# Antibody Fv substitutions against a helix-turn-helix transcriptional regulator

The target is a helix-turn-helix transcriptional regulator from Paenibacillus sp. RUD330, whose residues are written here without a prefix: MTQVGQKLGERLTGERHRRGMDQHQFSDKLKISRAALSHYEKGRREPSLTLIASFADTLGVSCDYLLGRTSDPGNGGFRDE

The starting binder is an antibody Fv, with heavy-chain residues marked H:, light-chain residues marked L:, and each chain numbered sequentially from its first residue: VH: QVQLVQSGAEVKKPGSSVKVSCKASGGSVRRYIISWVRQAPGQGLEWMGWITISVDVTNYAQKFQGRVIITADESSNTAYMELNSLKSEDTAVYYCAKIRVRYDPSNPIYPTFDLDIWGQGTMVTVSS VL: DIVLTQTPLSLPVSLGDQASISCRSSQSLVESDPNISLHWYLQKPGQSPKLLIYKISNRASGVPDRFSGSGSGTDFTLKISRVEAEDLGVYFCSQIGPFSPITFGAGTKLELK

Co-folded model of the target and the binder:
Amino acid sequence: MTQVGQKLGERLTGERHRRGMDQHQFSDKLKISRAALSHYEKGRREPSLTLIASFADTLGVSCDYLLGRTSDPGNGGFRDE
Amino acid sequence: QVQLVQSGAEVKKPGSSVKVSCKASGGSVRRYIISWVRQAPGQGLEWMGWITISVDVTNYAQKFQGRVIITADESSNTAYMELNSLKSEDTAVYYCAKIRVRYDPSNPIYPTFDLDIWGQGTMVTVSS
Amino acid sequence: DIVLTQTPLSLPVSLGDQASISCRSSQSLVESDPNISLHWYLQKPGQSPKLLIYKISNRASGVPDRFSGSGSGTDFTLKISRVEAEDLGVYFCSQIGPFSPITFGAGTKLELK
Repeated sequence: MTQVGQKLGERLTGERHRRGMDQHQFSDKLKISRAALSHYEKGRREPSLTLIASFADTLGVSCDYLLGRTSDPGNGGFRDE
Repeated sequence: QVQLVQSGAEVKKPGSSVKVSCKASGGSVRRYIISWVRQAPGQGLEWMGWITISVDVTNYAQKFQGRVIITADESSNTAYMELNSLKSEDTAVYYCAKIRVRYDPSNPIYPTFDLDIWGQGTMVTVSS
Repeated sequence: DIVLTQTPLSLPVSLGDQASISCRSSQSLVESDPNISLHWYLQKPGQSPKLLIYKISNRASGVPDRFSGSGSGTDFTLKISRVEAEDLGVYFCSQIGPFSPITFGAGTKLELK
């Protein structure tokens, strides 16, 4: 498990939580199985490059944000402070 | 400043339905989680459900599952709550409220929610 | 569902009194879900509820410092150091997290003797 994979998993968990979804709801929106989502969130498995791009598109965040290269989710990030 | 303005009071007969609107101003409703909470006369607050509008996902309280439908229309910047098969015990003030999400990217898995902006409430009276 | 039990249900006071309201959860909020926060709302007569204290002890914008919140685990307390007329109304505790359901205490009516 890589440091990048762990960061991606945390970012996916965070995006799910701040939208008020459980893993079943979120995996449906991401078009993956709940089991795969659980593995990605825990950093036990890394998604393909195609999946990472698809996640970013679905969530309206940048790939750089999902990969932990920035704290800024970009345009369309769901943030309410 | 975000504000939520609800539709007017309604009087309904048992067995009918009511649809309460909640129009947002000062911001796009797409970015919100809108919660619905009711309060029967002289009683406490009871959560009914919420909608995460950006992804069109709803979560309902178990008590209302099958009777409540929560929706949103982004083009009119309005959320809706429809309660079906009304009974006299559904007589209450119905509130919409925006959930505020406090999120820290350095600790992303622990966002916190609170109900920071409330609509004025809509009295729904169910009587024969 | 997490049940929140408020005591007392009615709290008669004189202006200037100190007031203390308890909220007890049926299970530890942190142990149930670390994303759950406990909040306090005030509903003045004829008005919508308004956020008073968020995340146990943080005052919402515009809330006077005579209001304070504390607690952990299952036991939470709201205190008012000197009750003023504008403080009268019904106080609710609530637990909220990203995973439903939201629950509220039954409320504590703060009223004049």

Every structure and every change in binding described below was computed, not measured at the bench.

1. The first substitution is H:Phe113→Leu, in the third heavy-chain loop, CDR-H3. In the starting design, H:Phe113 rests against target Arg18 and Gly20. With H:Phe113→Leu, predicted binding comes out weaker than for the starting design, which remains the current lead. The model does not settle on a reliable position for the leucine, so its contacts cannot be read. A likely reason is that leucine is smaller than phenylalanine and has no aromatic ring to lay against this surface.

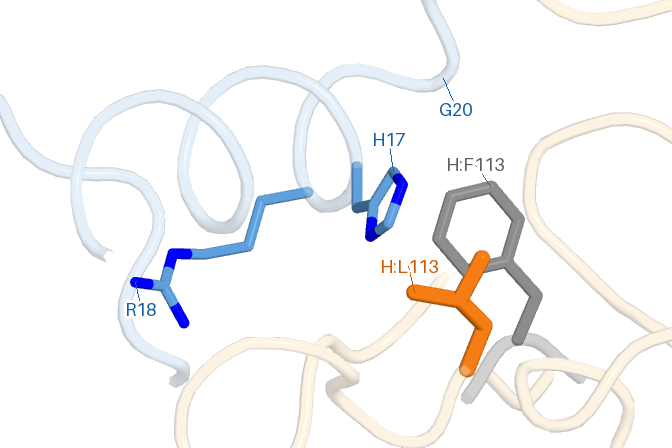
Close-up of H:Phe113→Leu with target residues His17, Arg18 and Gly20; the old side chain is gray, the new one orange and the target blue. Throughout, dashed lines are the polar contacts of just the one model drawn; the description keeps to bonds found in a majority of the models.

2. This step returns to the same position with H:Phe113→Trp, again replacing a side chain that touches Arg18 and Gly20. The variant's predicted affinity for the target is much higher than the current lead's, so H:Trp113 is carried forward. The tryptophan sits against Gly20. Around it, H:Trp50 now meets Gly20, H:Val101 meets Phe78 and H:Tyr110 meets His17, while H:Ile33 leaves Arg19, H:Val57 leaves Lys29 and H:Asn59 drops its hydrogen bond to the backbone of Gly20. The larger aromatic surface probably suits this spot, though the surrounding shifts may contribute too.

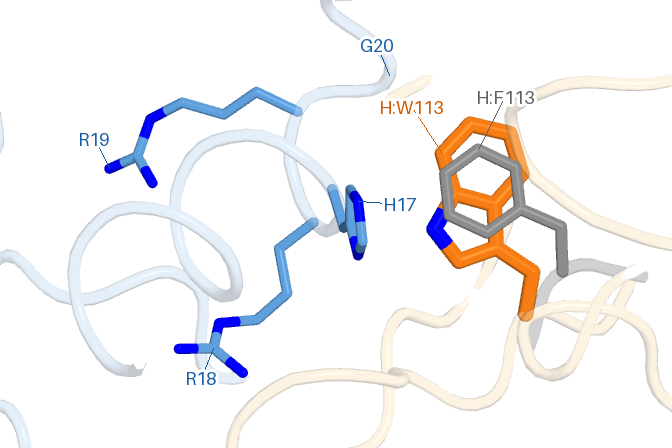
Close-up of H:Phe113→Trp with target residues His17, Arg18, Arg19 and Gly20.

3. Next comes H:Pro111→Leu, also in CDR-H3. In the current lead, H:Pro111 lies against His17 and Arg18. On this prediction, H:Pro111→Leu would make binding much weaker, and the lead stays as it was. The leucine has no dependable modelled position, so no replacement contacts can be named. One plausible inference is that the loop loses the stiffness that proline's ring provides; hydrophobic character alone does not seem to be enough here.

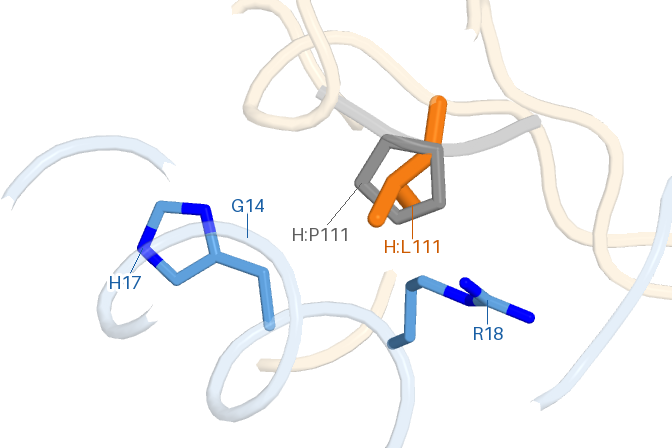
Close-up of H:Pro111→Leu with target residues Gly14, His17 and Arg18.

4. The substitution H:Trp113→Asn puts a small polar side chain where the current lead has its tryptophan against Gly20. Honestly, the predicted result for this mutant looks like a big step backward, and H:Trp113 is kept. The asparagine is not placed with any confidence. Asparagine has neither the size nor the aromatic ring of tryptophan, and that loss probably accounts for much of the drop.

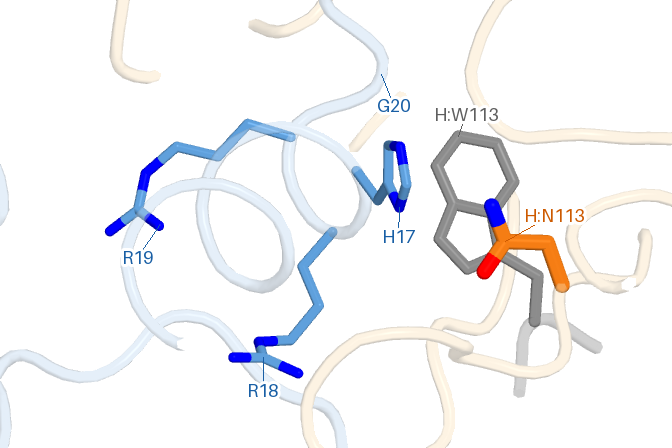
Close-up of H:Trp113→Asn with target residues His17, Arg18, Arg19 and Gly20.

5. Attention moves to the light chain with L:Pro98→Ser, in CDR-L3. In the current lead, L:Pro98 only grazes His17 and Gly20. With the serine, the binder is predicted to hold the target less firmly, so the substitution is not kept. Yet the serine itself gains contact, forming a hydrogen bond to His17 and resting against it. H:Ile33 also returns to Arg19, and H:Asn59 to the backbone of Gly20. In exchange, H:Trp50 leaves Gly20 and the backbone of H:Ile109 gives up its hydrogen bond to His17. Those losses may outweigh the new polar contact.

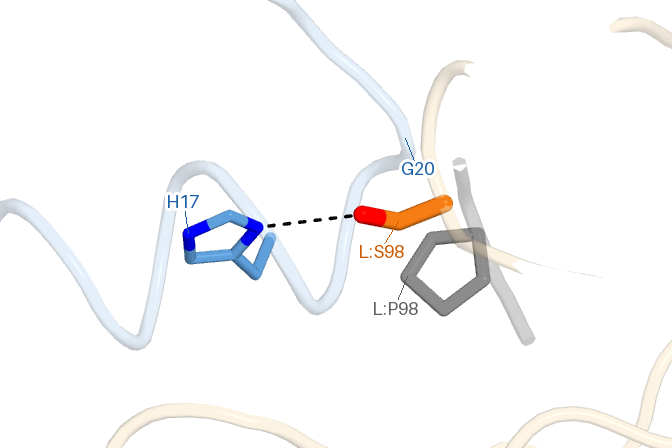
Close-up of L:Pro98→Ser with target residues His17 and Gly20.

6. The step H:Pro111→Asn tests a polar residue at the CDR-H3 position that touches His17 and Arg18 in the current lead. For binding to the target, this substitution is predicted to be harmful, and proline stays. The asparagine keeps its contact with Arg18 and adds a hydrogen bond to it, but no longer touches His17. H:Trp50 and L:Phe99 also both leave Gly20. As with leucine at this position, the ring of proline is gone, and the added hydrogen bond does not appear to make up for it.

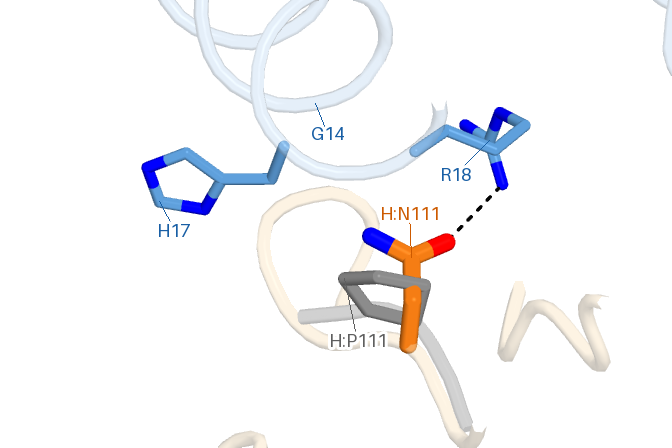
Close-up of H:Pro111→Asn with target residues Gly14, His17 and Arg18.

7. The substitution H:Ser28→Arg lies in CDR-H1, where the serine has no lasting contact with the target. With H:Ser28→Arg, predicted binding comes out stronger than for the current lead, so H:Arg28 joins H:Trp113 in the design carried forward. The arginine makes no lasting contact with the target either, and the contacts do not explain the gain. The change does add a positive charge, which can act over some distance, but that remains only a possibility.

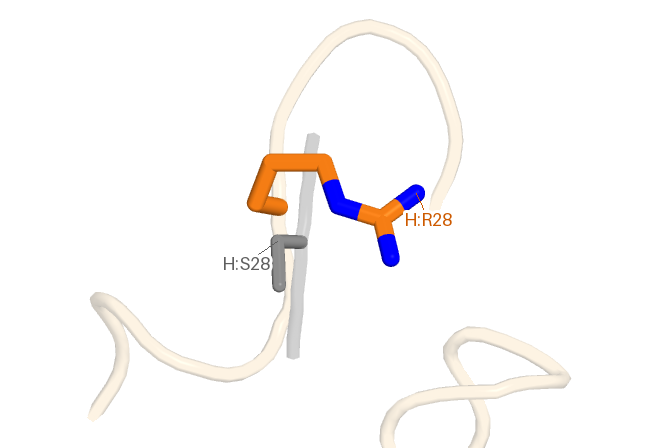
Close-up of H:Ser28→Arg, with no target residue close enough to be drawn.

8. Back in CDR-H3, H:Asp116→Asn removes a negative charge. In the current lead, H:Asp116 lies near target Asp80, which is also negative. The variant's predicted affinity is similar to the current lead's, and the aspartate is retained. The asparagine makes no stable contact with the target. Relieving a repulsion between like charges might be expected to help, but here it seems to matter little.

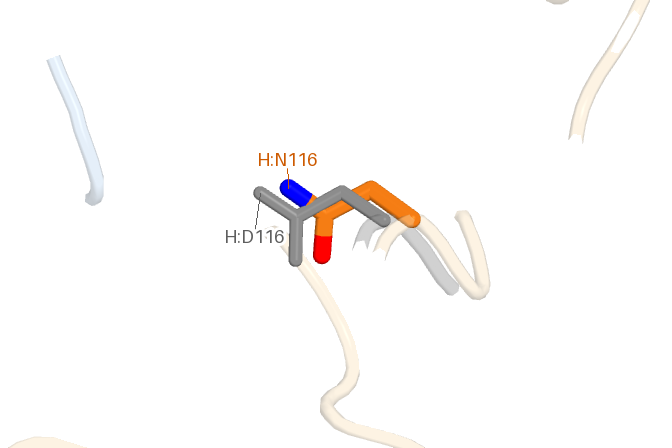
Close-up of H:Asp116→Asn, with no target residue close enough to be drawn.

9. The substitution H:Arg31→Gly strips a CDR-H1 position of its side chain. In the current lead, H:Arg31 makes only slight contact with Asn75, Gly76, Gly77 and Phe78. On this prediction, H:Arg31→Gly would make binding much weaker, so the arginine stays. The glycine keeps just a faint contact with Phe78, and H:Pro105 in CDR-H3 separates from Ser71. The loss of a long, positively charged side chain probably matters, although such light contacts do not fully account for so large a drop.

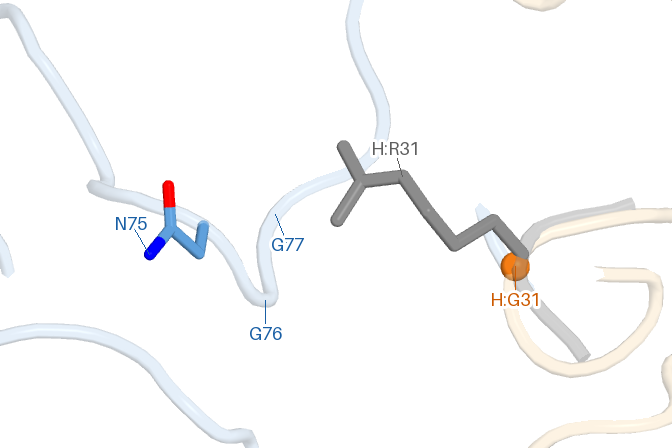
Close-up of H:Arg31→Gly with target residues Asn75, Gly76 and Gly77.

10. In CDR-H3, H:Ile109→Trp exchanges a medium-sized hydrophobic residue for a much larger aromatic one. In the current lead, H:Ile109 rests on Glu10, and its backbone forms a hydrogen bond to His17. Honestly, the H:Ile109→Trp mutant looks like a large step backward in predicted binding, and isoleucine is kept. The modelled tryptophan has no trustworthy position. It may simply be too bulky for the space that isoleucine occupies.

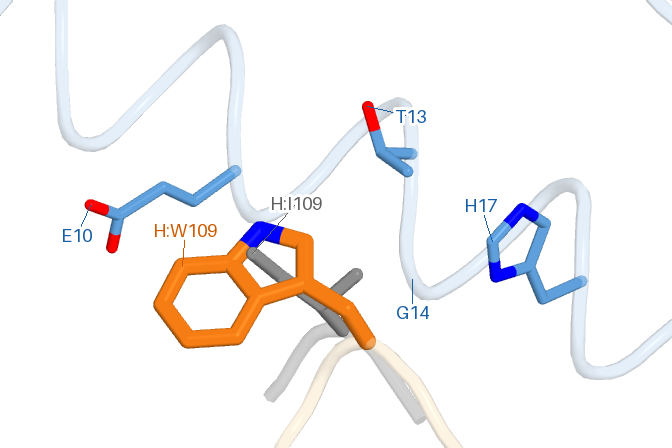
Close-up of H:Ile109→Trp with target residues Glu10, Thr13, Gly14 and His17.

11. The step L:Phe99→Val trims an aromatic residue in CDR-L3 that lies against His17, Gly20 and Met21 in the current lead. With the valine, the binder is predicted to hold the target far less firmly, so phenylalanine remains. The valine only skims Arg16, His17, Gly20, Met21 and Asp22. H:Tyr110 and L:Asn35 also move off His17. H:Val55 trades its side-chain contact with Lys29 for a backbone hydrogen bond, and H:Asn59 gains hydrogen bonds to Gln25 and to the backbone of Gly20. Valine is probably too small to fill the place of the phenylalanine ring.

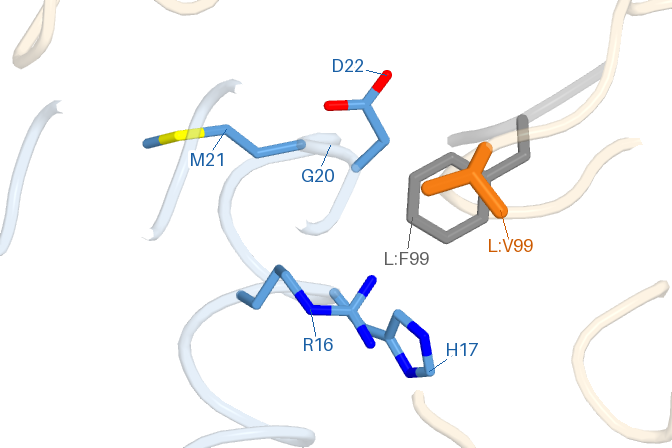
Close-up of L:Phe99→Val with target residues Arg16, His17, Gly20, Met21 and Asp22.

12. At the same light-chain position, L:Phe99→Met tries a longer, flexible hydrophobic side chain in place of the ring that touches His17, Gly20 and Met21. For binding to the target, this substitution is predicted to be harmful, and it is set aside. The methionine reaches His17, Met21 and Asp22 but not Gly20, which H:Trp50 also leaves. H:Ile33 regains Arg19, H:Val55 forms a backbone hydrogen bond to Lys29, and H:Asn59 forms one to the backbone of Gly20. Methionine comes closer to phenylalanine in size than valine does, but it lacks the flat aromatic face that seems to be favored here.

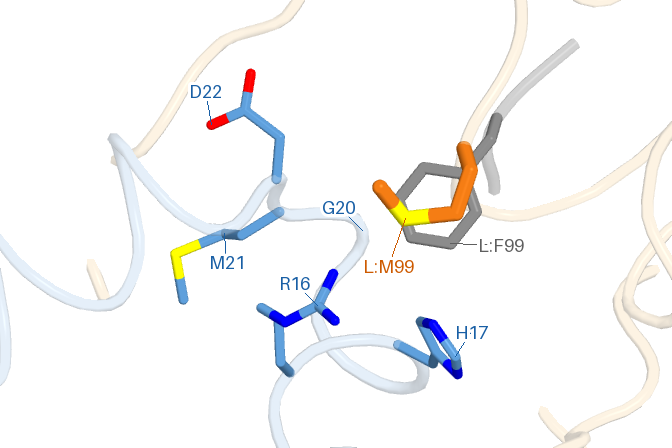
Close-up of L:Phe99→Met with target residues Arg16, His17, Gly20, Met21 and Asp22.

13. In CDR-H2, H:Val57→Asn replaces a hydrophobic residue that sits against Met21 and Gln25 in the current lead. With H:Val57→Asn, predicted binding comes out much weaker than for the current lead, which is unchanged. The asparagine still touches Met21 and now forms a hydrogen bond to Gln25, so on paper little contact is lost. The likely cost is putting a polar group beside the hydrophobic side chain of Met21.

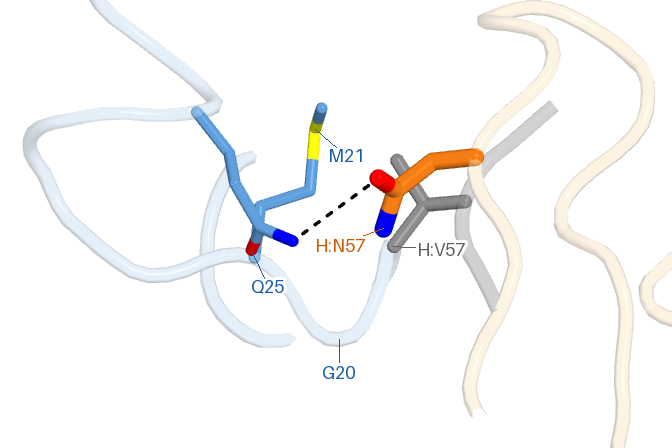
Close-up of H:Val57→Asn with target residues Gly20, Met21 and Gln25.

14. Also in CDR-H2, H:Thr52→Asn changes one polar residue for another. In the current lead, H:Thr52 makes a hydrogen bond to the backbone of Arg19 and rests against that residue. The variant's predicted affinity is higher than the current lead's, and H:Asn52 is carried forward with H:Trp113 and H:Arg28. The asparagine keeps the hydrogen bond to the backbone of Arg19 and now lies against Phe78. H:Ile109 gains contact with Thr13, while H:Pro105 loses Ser71. The slightly longer polar side chain probably helps by reaching Phe78 without giving up the hydrogen bond.

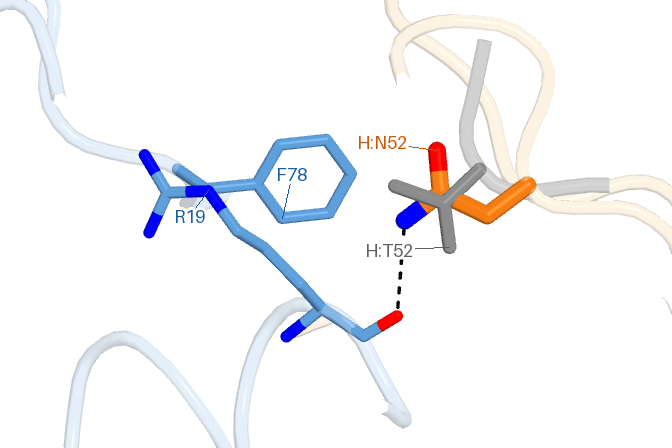
Close-up of H:Thr52→Asn with target residues Arg19 and Phe78.

15. Nearby, H:Ser54→Asn enlarges another polar CDR-H2 residue, one that comes only marginally close to Phe78 in the current lead. On this prediction, H:Ser54→Asn would make binding no different, and the serine stays. The asparagine does settle against Phe78, but the fuller contact brings no clear benefit. Perhaps that face of Phe78 gains little from another polar neighbor.

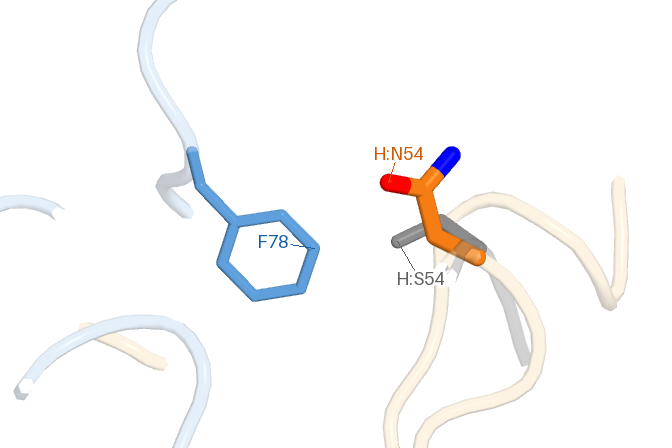
Close-up of H:Ser54→Asn with target residue Phe78.

16. The step H:Trp113→Phe puts the original residue back into the current lead, in place of the tryptophan that sits against Gly20. Honestly, this mutant looks like a large step backward in predicted binding, so H:Trp113 is kept. The phenylalanine touches Arg18 instead of Gly20. Both residues are aromatic, so the difference probably lies in the greater size of tryptophan.

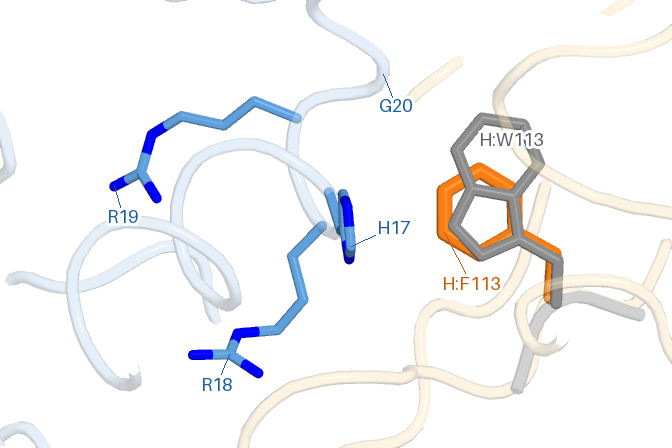
Close-up of H:Trp113→Phe with target residues His17, Arg18, Arg19 and Gly20.

17. In CDR-H3, H:Tyr110→Phe removes only a hydroxyl group from a side chain that lies against His17 in the current lead. With the phenylalanine, the binder is predicted to hold the target just as firmly, and the tyrosine is retained. The new ring keeps the contact with His17. This suggests that the aromatic ring does the work here and the hydroxyl adds little.

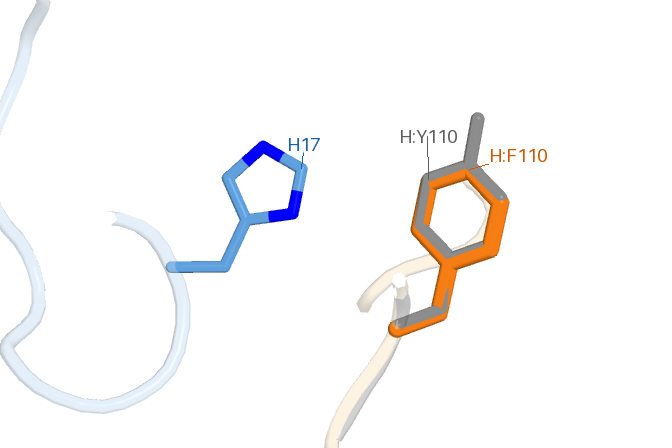
Close-up of H:Tyr110→Phe with target residue His17.

The overall best design is therefore the one reached at step 14. It carries H:Phe113→Trp, H:Ser28→Arg and H:Thr52→Asn, and it is predicted to bind far better than the starting design: VH: QVQLVQSGAEVKKPGSSVKVSCKASGGRVRRYIISWVRQAPGQGLEWMGWINISVDVTNYAQKFQGRVIITADESSNTAYMELNSLKSEDTAVYYCAKIRVRYDPSNPIYPTWDLDIWGQGTMVTVSS VL: DIVLTQTPLSLPVSLGDQASISCRSSQSLVESDPNISLHWYLQKPGQSPKLLIYKISNRASGVPDRFSGSGSGTDFTLKISRVEAEDLGVYFCSQIGPFSPITFGAGTKLELK

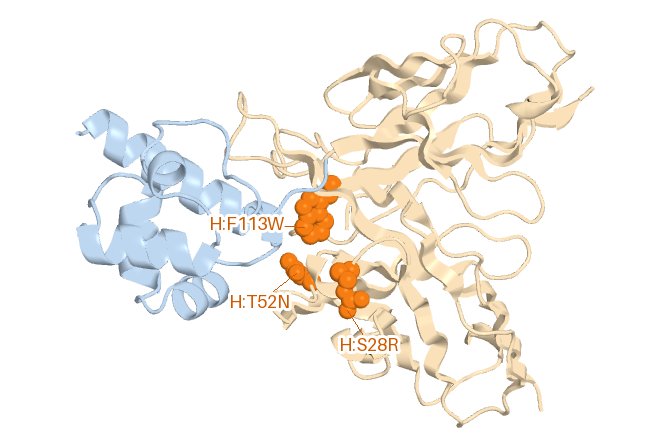
The whole final complex, with the target pale blue, the binder pale orange, and the side chains changed by H:Ser28→Arg, H:Thr52→Asn and H:Phe113→Trp as orange spheres.

## What this target wants from a binder

The predictions favor a broad, largely hydrophobic and aromatic surface over the stretch from His17 to Met21, with further contacts around Phe78. The clearest preference is at H:113, where tryptophan beats phenylalanine in both directions of the exchange, and leucine and asparagine also fall short of the residues they replace. L:99 favors phenylalanine over methionine or valine. H:110 needs an aromatic ring against His17, at least as far as tyrosine and phenylalanine show, and can do without the hydroxyl.

Shape matters as well. Proline is favored at H:111 over both leucine and asparagine, and H:109 appears to want isoleucine rather than something as large as tryptophan. At H:57, valine beside Met21 is preferred to asparagine, even though asparagine gains a hydrogen bond.

Polar residues do have a place. Asparagine at H:52 combines a hydrogen bond to the backbone of Arg19 with contact to Phe78. Arginine is favored over glycine at H:31, and over serine at H:28, although the contacts leave the benefit at H:28 unexplained. H:54 and H:116 tolerated the changes tried there, so they look like less promising places to seek gains.

What the predictions advise against is shrinking the aromatic residues at H:113 and L:99, replacing H:Pro111, or trading a well-placed hydrophobic residue for a single new hydrogen bond. L:Pro98→Ser, H:Pro111→Asn and H:Val57→Asn each gain such a bond and are still predicted to bind less well.